Mutating a minibinder against immunity protein Imm1

The target is immunity protein Imm1 from Saccharopolyspora.

Target sequence: MSDSGADVLNYGQVLLTPAMDIEEIIRGLAEHDQERQGPEAGLTWFFKHEPGEDTPTLTLGVRGTTGALMWFDATSGLVPAEGTNTEHVDYFTMDGHLMVMSPGAEVPIARVQEALREFARTRQRPTCVVWAPDPDLDGIW

Starting binder sequence: MSEEEKEIIEFVRENLEEFKFPAEIFFEFPERIKGKGEEFLEKLFRELFERSESILDVPVSIKNIKKYMPEIYEIAARVYKEVREER

Predicted structure:
Amino acid sequence: MSDSGADVLNYGQVLLTPAMDIEEIIRGLAEHDQERQGPEAGLTWFFKHEPGEDTPTLTLGVRGTTGALMWFDATSGLVPAEGTNTEHVDYFTMDGHLMVMSPGAEVPIARVQEALREFARTRQRPTCVVWAPDPDLDGIW
Amino acid sequence: MSEEEKEIIEFVRENLEEFKFPAEIFFEFPERIKGKGEEFLEKLFRELFERSESILDVPVSIKNIKKYMPEIYEIAARVYKEVREER
């Protein structure tokens, strides 16, 4: 297991580059999750292809066999339509910043990994997810 | 707006960069928010949200507020919507 993959995951933001091995990143997510030693809160990262505060962002989290997905761009704040959590669930960045995931944001971890693979390949909002407005942000966009 | 309220606004303005998500300021200094009137809160949120260019950090703050400081959620969400509509 490479420390270079884990190094990009030490903070919340991950800027994806063509040189990165997405499978190594996915392994790193799972490794950090196991090292946390607690299932109550998850870990989260913000993936993007372009630097800047206004560029499209795939936000994901890992929490054992479950994870979370959100999508942000200039016109949208979205969660999966099929998500399973009925309550808000806490996720934290590796450096300790809280990100509360809305009802509906949690999906099986395999779907999180699939979404990340697609985003890395296409640079576009993953189509393997049916997206719906984030209920905590409805009416804002 | 009182002199105290103006000083709180200036404190937030000067320290915004120290927090990843704007809501973290409120959770660290809740006494500056609790019990304040709507006019002050609207000014404060406008100051915070107009200066943020992030399409993620403000929405995250609103979601964190909804769970952990719900009494100010409606004002925060309304002000953010107004700020976005003005851009």

Every structure and binding outcome here comes from computation, not from experiment.

1. Q: Binder E53, in a loop, rests against the target's own E53. Is E53T predicted to improve, impair or maintain binding? A: It likely improves binding, and this candidate becomes the incumbent, the design on which further mutations are made. The threonine hydrogen-bonds to target E53. Replacing one of two neighbouring acids with a neutral hydrogen-bond donor probably relieves repulsion.

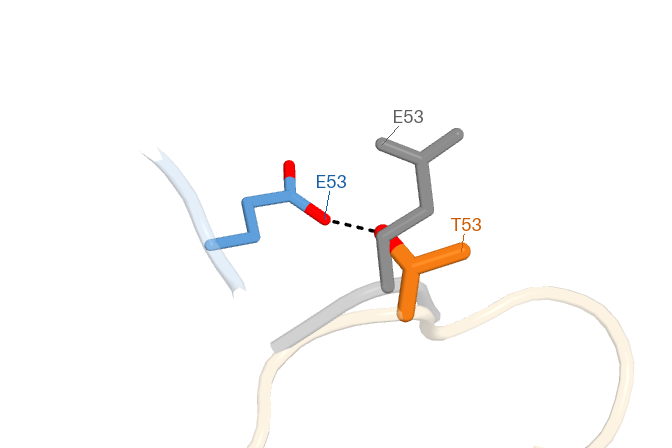
E53T beside target E53, with the old side chain in gray, the new one in orange and the target in blue. These views use one predicted model apiece and draw its polar contacts as dashes; the description keeps to bonds found in a majority of the models.

2. Q: Binder I55, in helix 4, touches target D54, T55, F72 and D73 and shares a backbone hydrogen bond with target E53. Would I55L hurt the binder's modelled grip? A: Yes, it is expected to weaken binding, so I55 stays. Leucine keeps the backbone bond but trades target F72 for W141, while binder D57 comes close to the like-charged target E53. Its different branching may seat the helix less well.

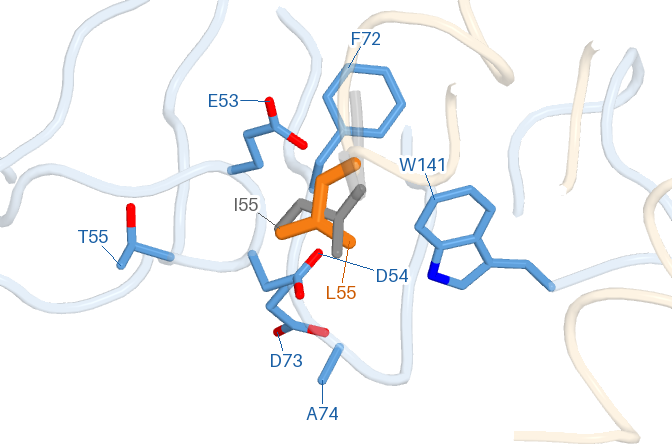
I55L among target E53, D54, F72 and W141.

3. Q: I55K replaces the same isoleucine, which lies against target F72 and its neighbours. Does it show enhanced predicted affinity over the incumbent? A: No, greatly diminished. Lysine only grazes target E53 and D54, binder T53 loses its hydrogen bond, and binder K63 and K81 part from target L137 and I140, respectively. Even with acids nearby, a positive charge seems a poor substitute for nonpolar packing.

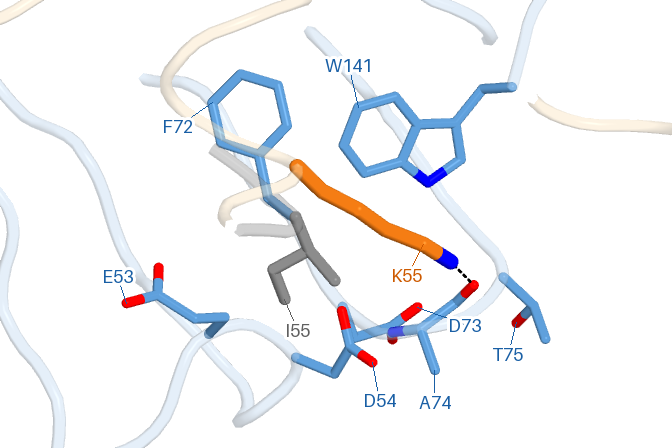
I55K with target E53, D54, F72 and D73.

4. Q: Binder loop residue F21 touches target F46 and H97. Binder Y68, in helix 4, hydrogen-bonds to target D90 and lies against L98 and V100, while binder R84, in helix 5, meets target W141 and the A74 backbone. Does F21V/Y68F/R84A leave predicted binding intact? A: No, it severely impairs it. No reliable bound arrangement emerges. Losing an aromatic ring and hydrogen-bonding groups may undermine several anchors at once, but no single mutation can be blamed.

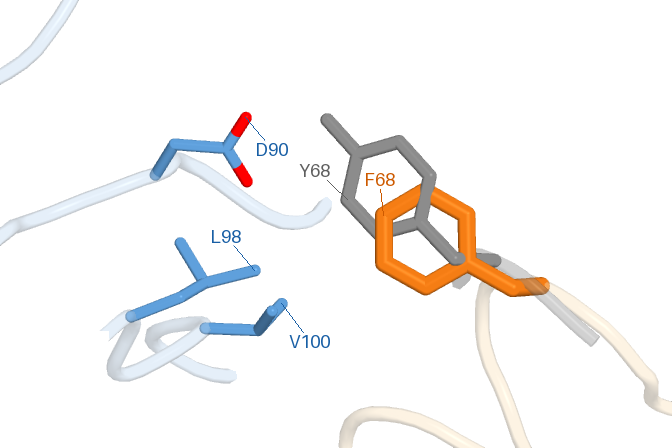
Y68F with target D90, L98 and V100.

5. Q: In the incumbent, binder loop residue K20 leans on target F46 and H97. Does K20T impair computed binding? A: Yes, it is impaired. Threonine gains a hydrogen bond to target H97 but no longer reaches F46, and binder N64 loses its bonds to the backbone of target L98 and V100. Those losses plausibly outweigh the new bond.

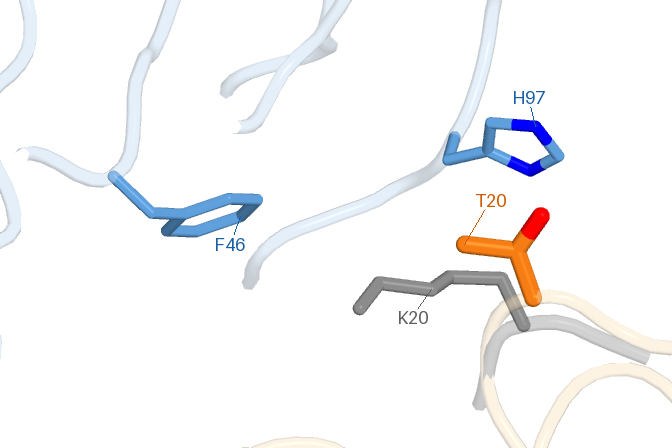
K20T beside target F46 and H97.

6. Q: Binder K67, in helix 4, forms a salt bridge with target D90 and touches H88 and V100. Estimate whether K67N improves, impairs or maintains binding. A: It is predicted to impair binding greatly. Asparagine still touches target H88 and V100, but the salt bridge is gone. This suggests that the position needs a positive charge with the reach to meet target D90.

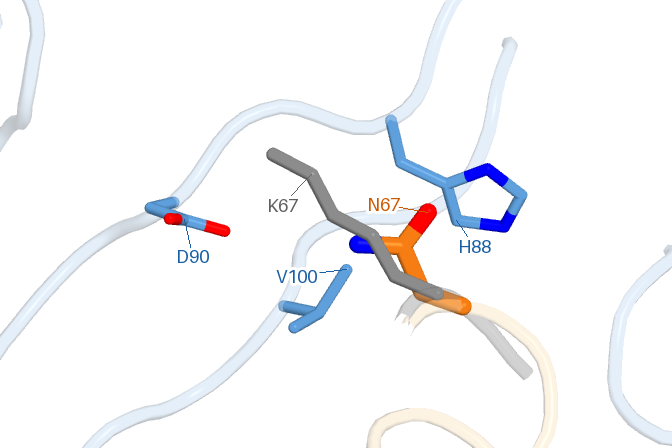
K67N with target H88, D90 and V100.

7. Q: Binder T53 hydrogen-bonds to target E53. Would T53R hurt the binder's predicted hold on the target? A: Yes, it would weaken it, so T53 stays. Arginine lies against target E53 without forming a hydrogen bond or a salt bridge. Since glutamate also fares worse than threonine, this loop site may prefer a small polar side chain to a long one of either charge.

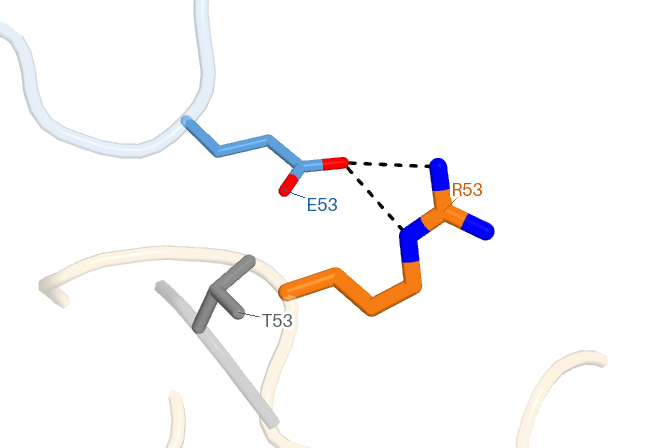
T53R beside target E53.

8. Q: Binder E24, in helix 2, hydrogen-bonds to target H97, and binder K66 and K67, in helix 4, form salt bridges with target D136 and D90. Does E24R/K66E/K67D show enhanced computed affinity over the incumbent? A: No, sharply diminished. The binder cannot be placed on the target with confidence. Acids facing the target's aspartates would probably be repelled, though the effects of the three charge reversals cannot be separated.

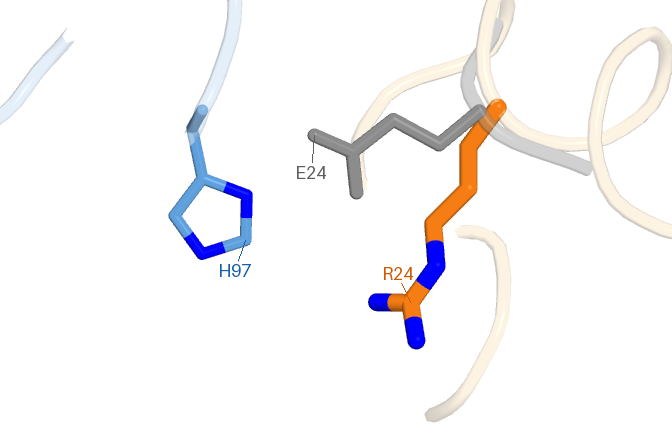
E24R near target H97, with the candidate laid onto the incumbent's pose.

9. Q: Binder I55 sits against target D54, T55, F72 and D73, binder K66 pairs with target D136, and binder Y80, in helix 5, touches target I140. Does I55R/K66R/Y80F leave modelled binding intact? A: No, it impairs it badly. Binder R55 gains a salt bridge to target D54 but leaves F72. Binder R66 touches target D136 without a salt bridge, and binder F80 adds target W141. Lost packing at position 55 echoes I55K and may contribute, but is not isolated here.

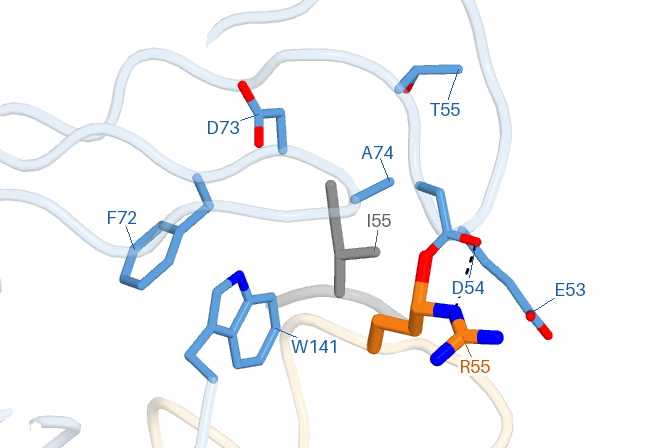
I55R with target E53, D54 and F72.

10. Q: Binder L56, in helix 4, nestles against target F46, T57 and F72. Does L56A impair predicted binding? A: Yes, it does. Alanine keeps target T57 and F72 but falls short of F46, and binder N64 no longer rests against target V100. Leucine's bulk probably serves to fill the space between the two aromatic rings.

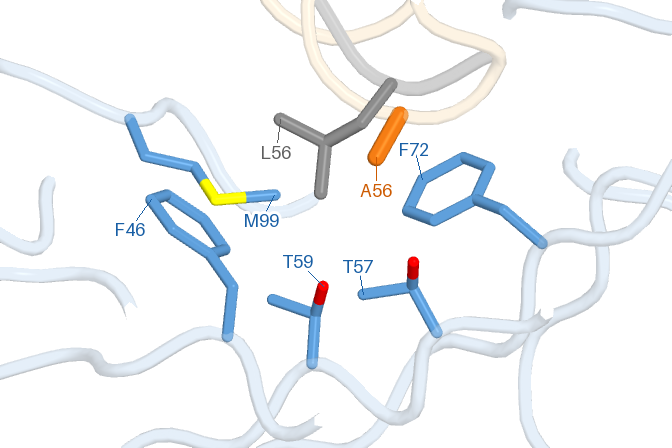
L56A with target F46, T57 and F72.

11. Q: Binder E24 hydrogen-bonds to target H97, and binder I62, in helix 4, touches target L137 and I140. Binder K63 forms a salt bridge with target D134, hydrogen-bonds to S102 and the V100 backbone, and contacts M70, D136 and L137. Is E24F/I62A/K63R expected to improve, impair or maintain binding? A: It likely impairs binding greatly. Binder F24 touches target H97 without the bond, and binder A62 meets only target W141. Binder R63 keeps the salt bridge but loses the bond to target S102. Lost polar and nonpolar contacts may both matter.

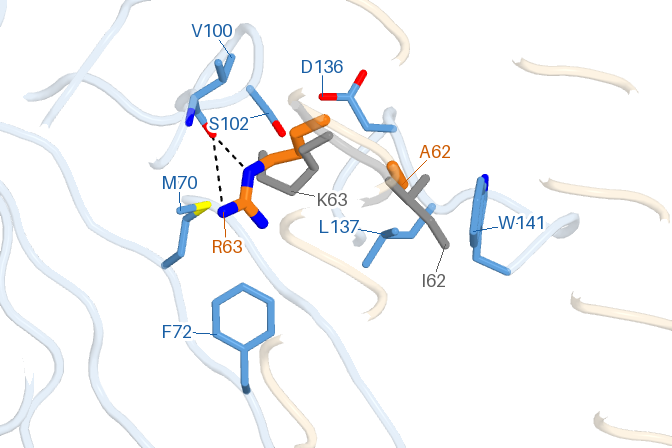
K63R and I62A with target V100, S102, L137 and W141.

12. Q: Along helix 4, binder I55 lies by target D54 and F72, binder P59 touches target F72, L137 and W141, and binder K63 makes polar links to target V100, S102 and D134. Would I55M/P59E/K63V hurt the binder's modelled grip? A: No, it would improve it, and this candidate becomes the incumbent. Binder M55 keeps target F72, and its backbone hydrogen-bonds to target D54. Binder E59 touches target F72 and L137, and binder V63 fits against target V100, S102 and L137. Binder F21 gains target L98, while binder T53 loses its hydrogen bond. Nonpolar packing and a helix freed of proline may repay the lost polar links, but the credit belongs to the set.

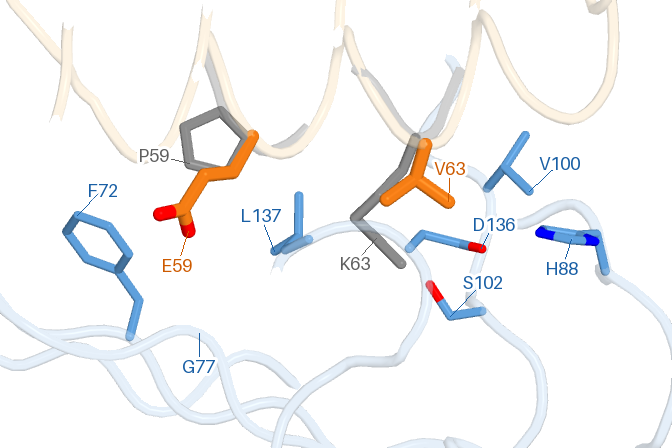
K63V and P59E with target F72, V100, S102 and L137.

13. Q: Binder Y68 hydrogen-bonds to target D90 and covers L98 and V100. Does Y68N show enhanced predicted affinity over the new incumbent? A: No, greatly diminished. Asparagine loses target D90 and only brushes L98 and V100. It is probably too short to stand in for tyrosine, whose ring both covers nonpolar surface and carries a hydroxyl out to the acid.

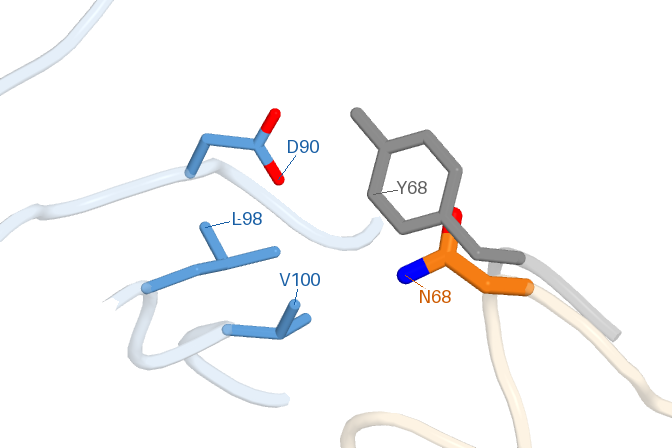
Y68N with target D90, L98 and V100.

14. Q: Binder L56 touches target F46, T57 and F72, binder E59 touches target F72 and L137, and binder K67 pairs with target D90. Does L56I/E59K/K67T leave computed binding intact? A: No, it impairs it. Binder K59 adds hydrogen bonds to the backbone of target D73 and S76, but binder I56 loses target F46 and T57, and binder T67 has no salt bridge. These losses resemble those of L56A and K67N and may outweigh the gains.

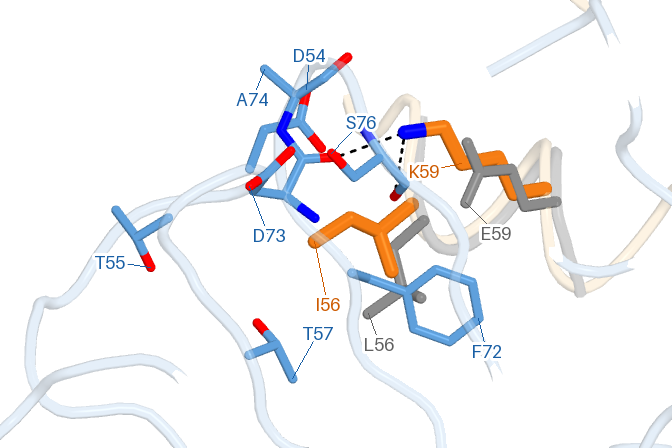
E59K and L56I with target T57, F72, D73 and S76.

15. Q: Binder N64, in helix 4, hydrogen-bonds to the backbone of target L98 and V100. Does N64W impair modelled binding? A: Yes, it is impaired. Tryptophan touches both residues but bonds to neither. The exposed backbone of this target strand seems better served by a small amide, which can both donate and accept hydrogen bonds.

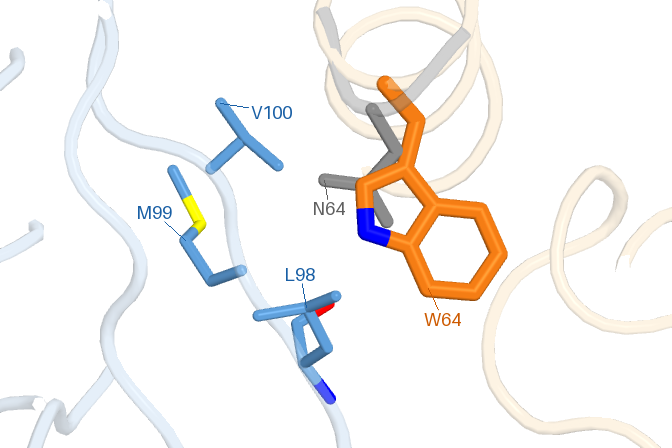
N64W beside target L98, M99 and V100.

16. Q: Binder loop residue S54 skims target E53 and D54. In helix 5, binder Y73 hydrogen-bonds to the backbone of target D136, and binder A77 touches target W141. Estimate whether S54A/Y73E/A77L improves, impairs or maintains binding. A: It is predicted to impair binding. Binder A54 meets target E53, binder L77 shifts to target G139 and I140, and binder E73 finds no lasting partner. The missing tyrosine bond is one possible cause, though it is not tested alone.

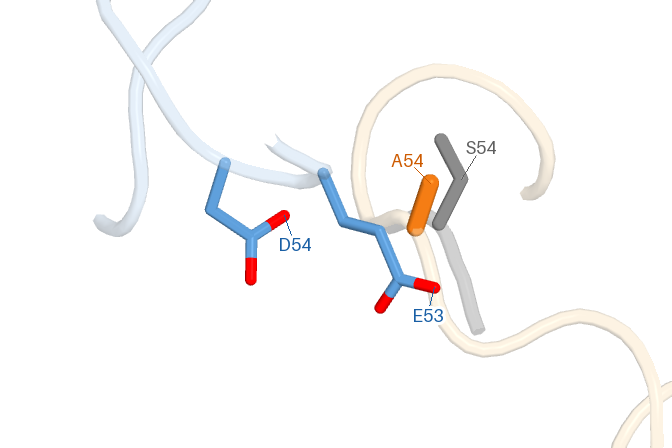
S54A beside target E53 and D54.

17. Q: Binder V60, in helix 4, rests on target M99. Would V60L hurt the binder's predicted grip? A: Yes, it would weaken it greatly. Leucine keeps target M99 and adds F46 and F72, while binder F21 shifts from target L98 to M99 and binder Y80 leaves target L137. The contacts alone do not explain so large a drop, but the bigger side chain may crowd a snug site.

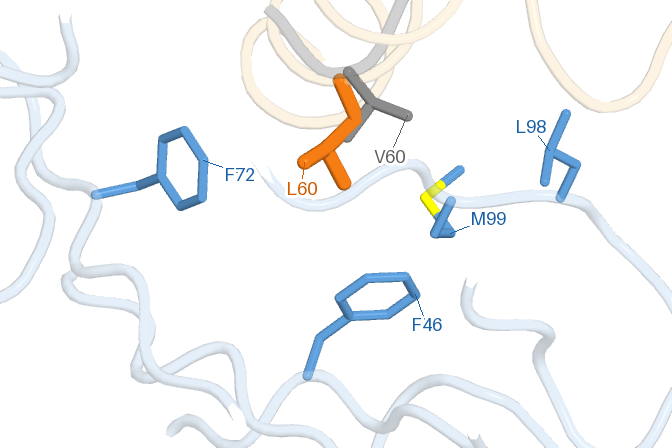
V60L with target F46, F72, L98 and M99.

18. Q: Binder F21 touches target F46, H97 and L98, binder E24 hydrogen-bonds to target H97, and binder L56 lies against target F46, T57 and F72. Does F21L/E24P/L56R show enhanced computed affinity over the incumbent? A: No, it is far lower. Binder L21 and P24 make no lasting contact, and binder R56 keeps target F46 and F72 but loses T57. The missing ring, a proline in helix 2 and a charge in a nonpolar site could each contribute.

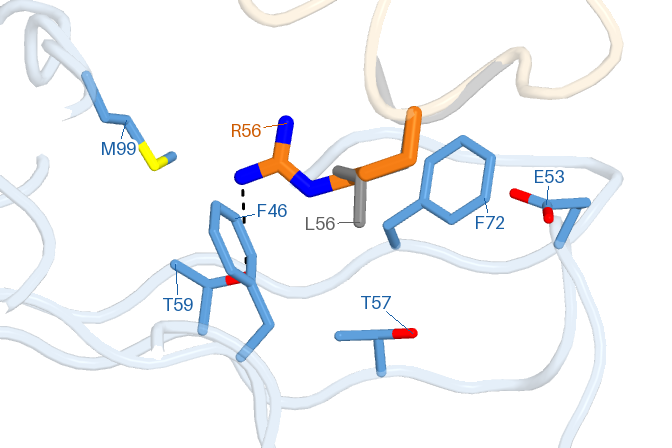
L56R with target F46, T57 and F72.

The best design overall is candidate 12, which carries E53T/I55M/P59E/K63V. It is predicted to bind far better than the starting design, and its interface is modelled with confidence.

Final sequence: MSEEEKEIIEFVRENLEEFKFPAEIFFEFPERIKGKGEEFLEKLFRELFERSTSMLDVEVSIVNIKKYMPEIYEIAARVYKEVREER

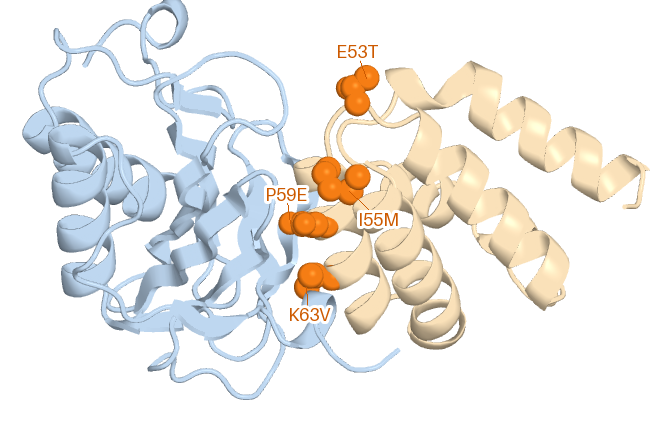
The final complex, with the target in pale blue, the binder in pale orange and the side chains that differ from the start as orange spheres.

The predictions favor an interface carried by binder helix 4, with well-fitted nonpolar side chains against target F46, F72 and M99. On the binder, that means leucine at 56, valine rather than leucine at 60, and isoleucine or methionine at 55, though M55, E59 and V63 are supported only as a set. Further along the helix, they favor binder N64 for the backbone of target L98 and V100, and binder K67 and Y68 for target D90.

Around this core, the predictions favor lysine at binder position 20 and threonine at 53. Binder F21, E24, I62 and Y73 also look worth keeping, although they change only alongside other mutations. The changes to avoid in the binder are a positive charge at 55, shorter side chains at 56 or 68, added bulk at 60 or 64, and loss of the positive charge at 67.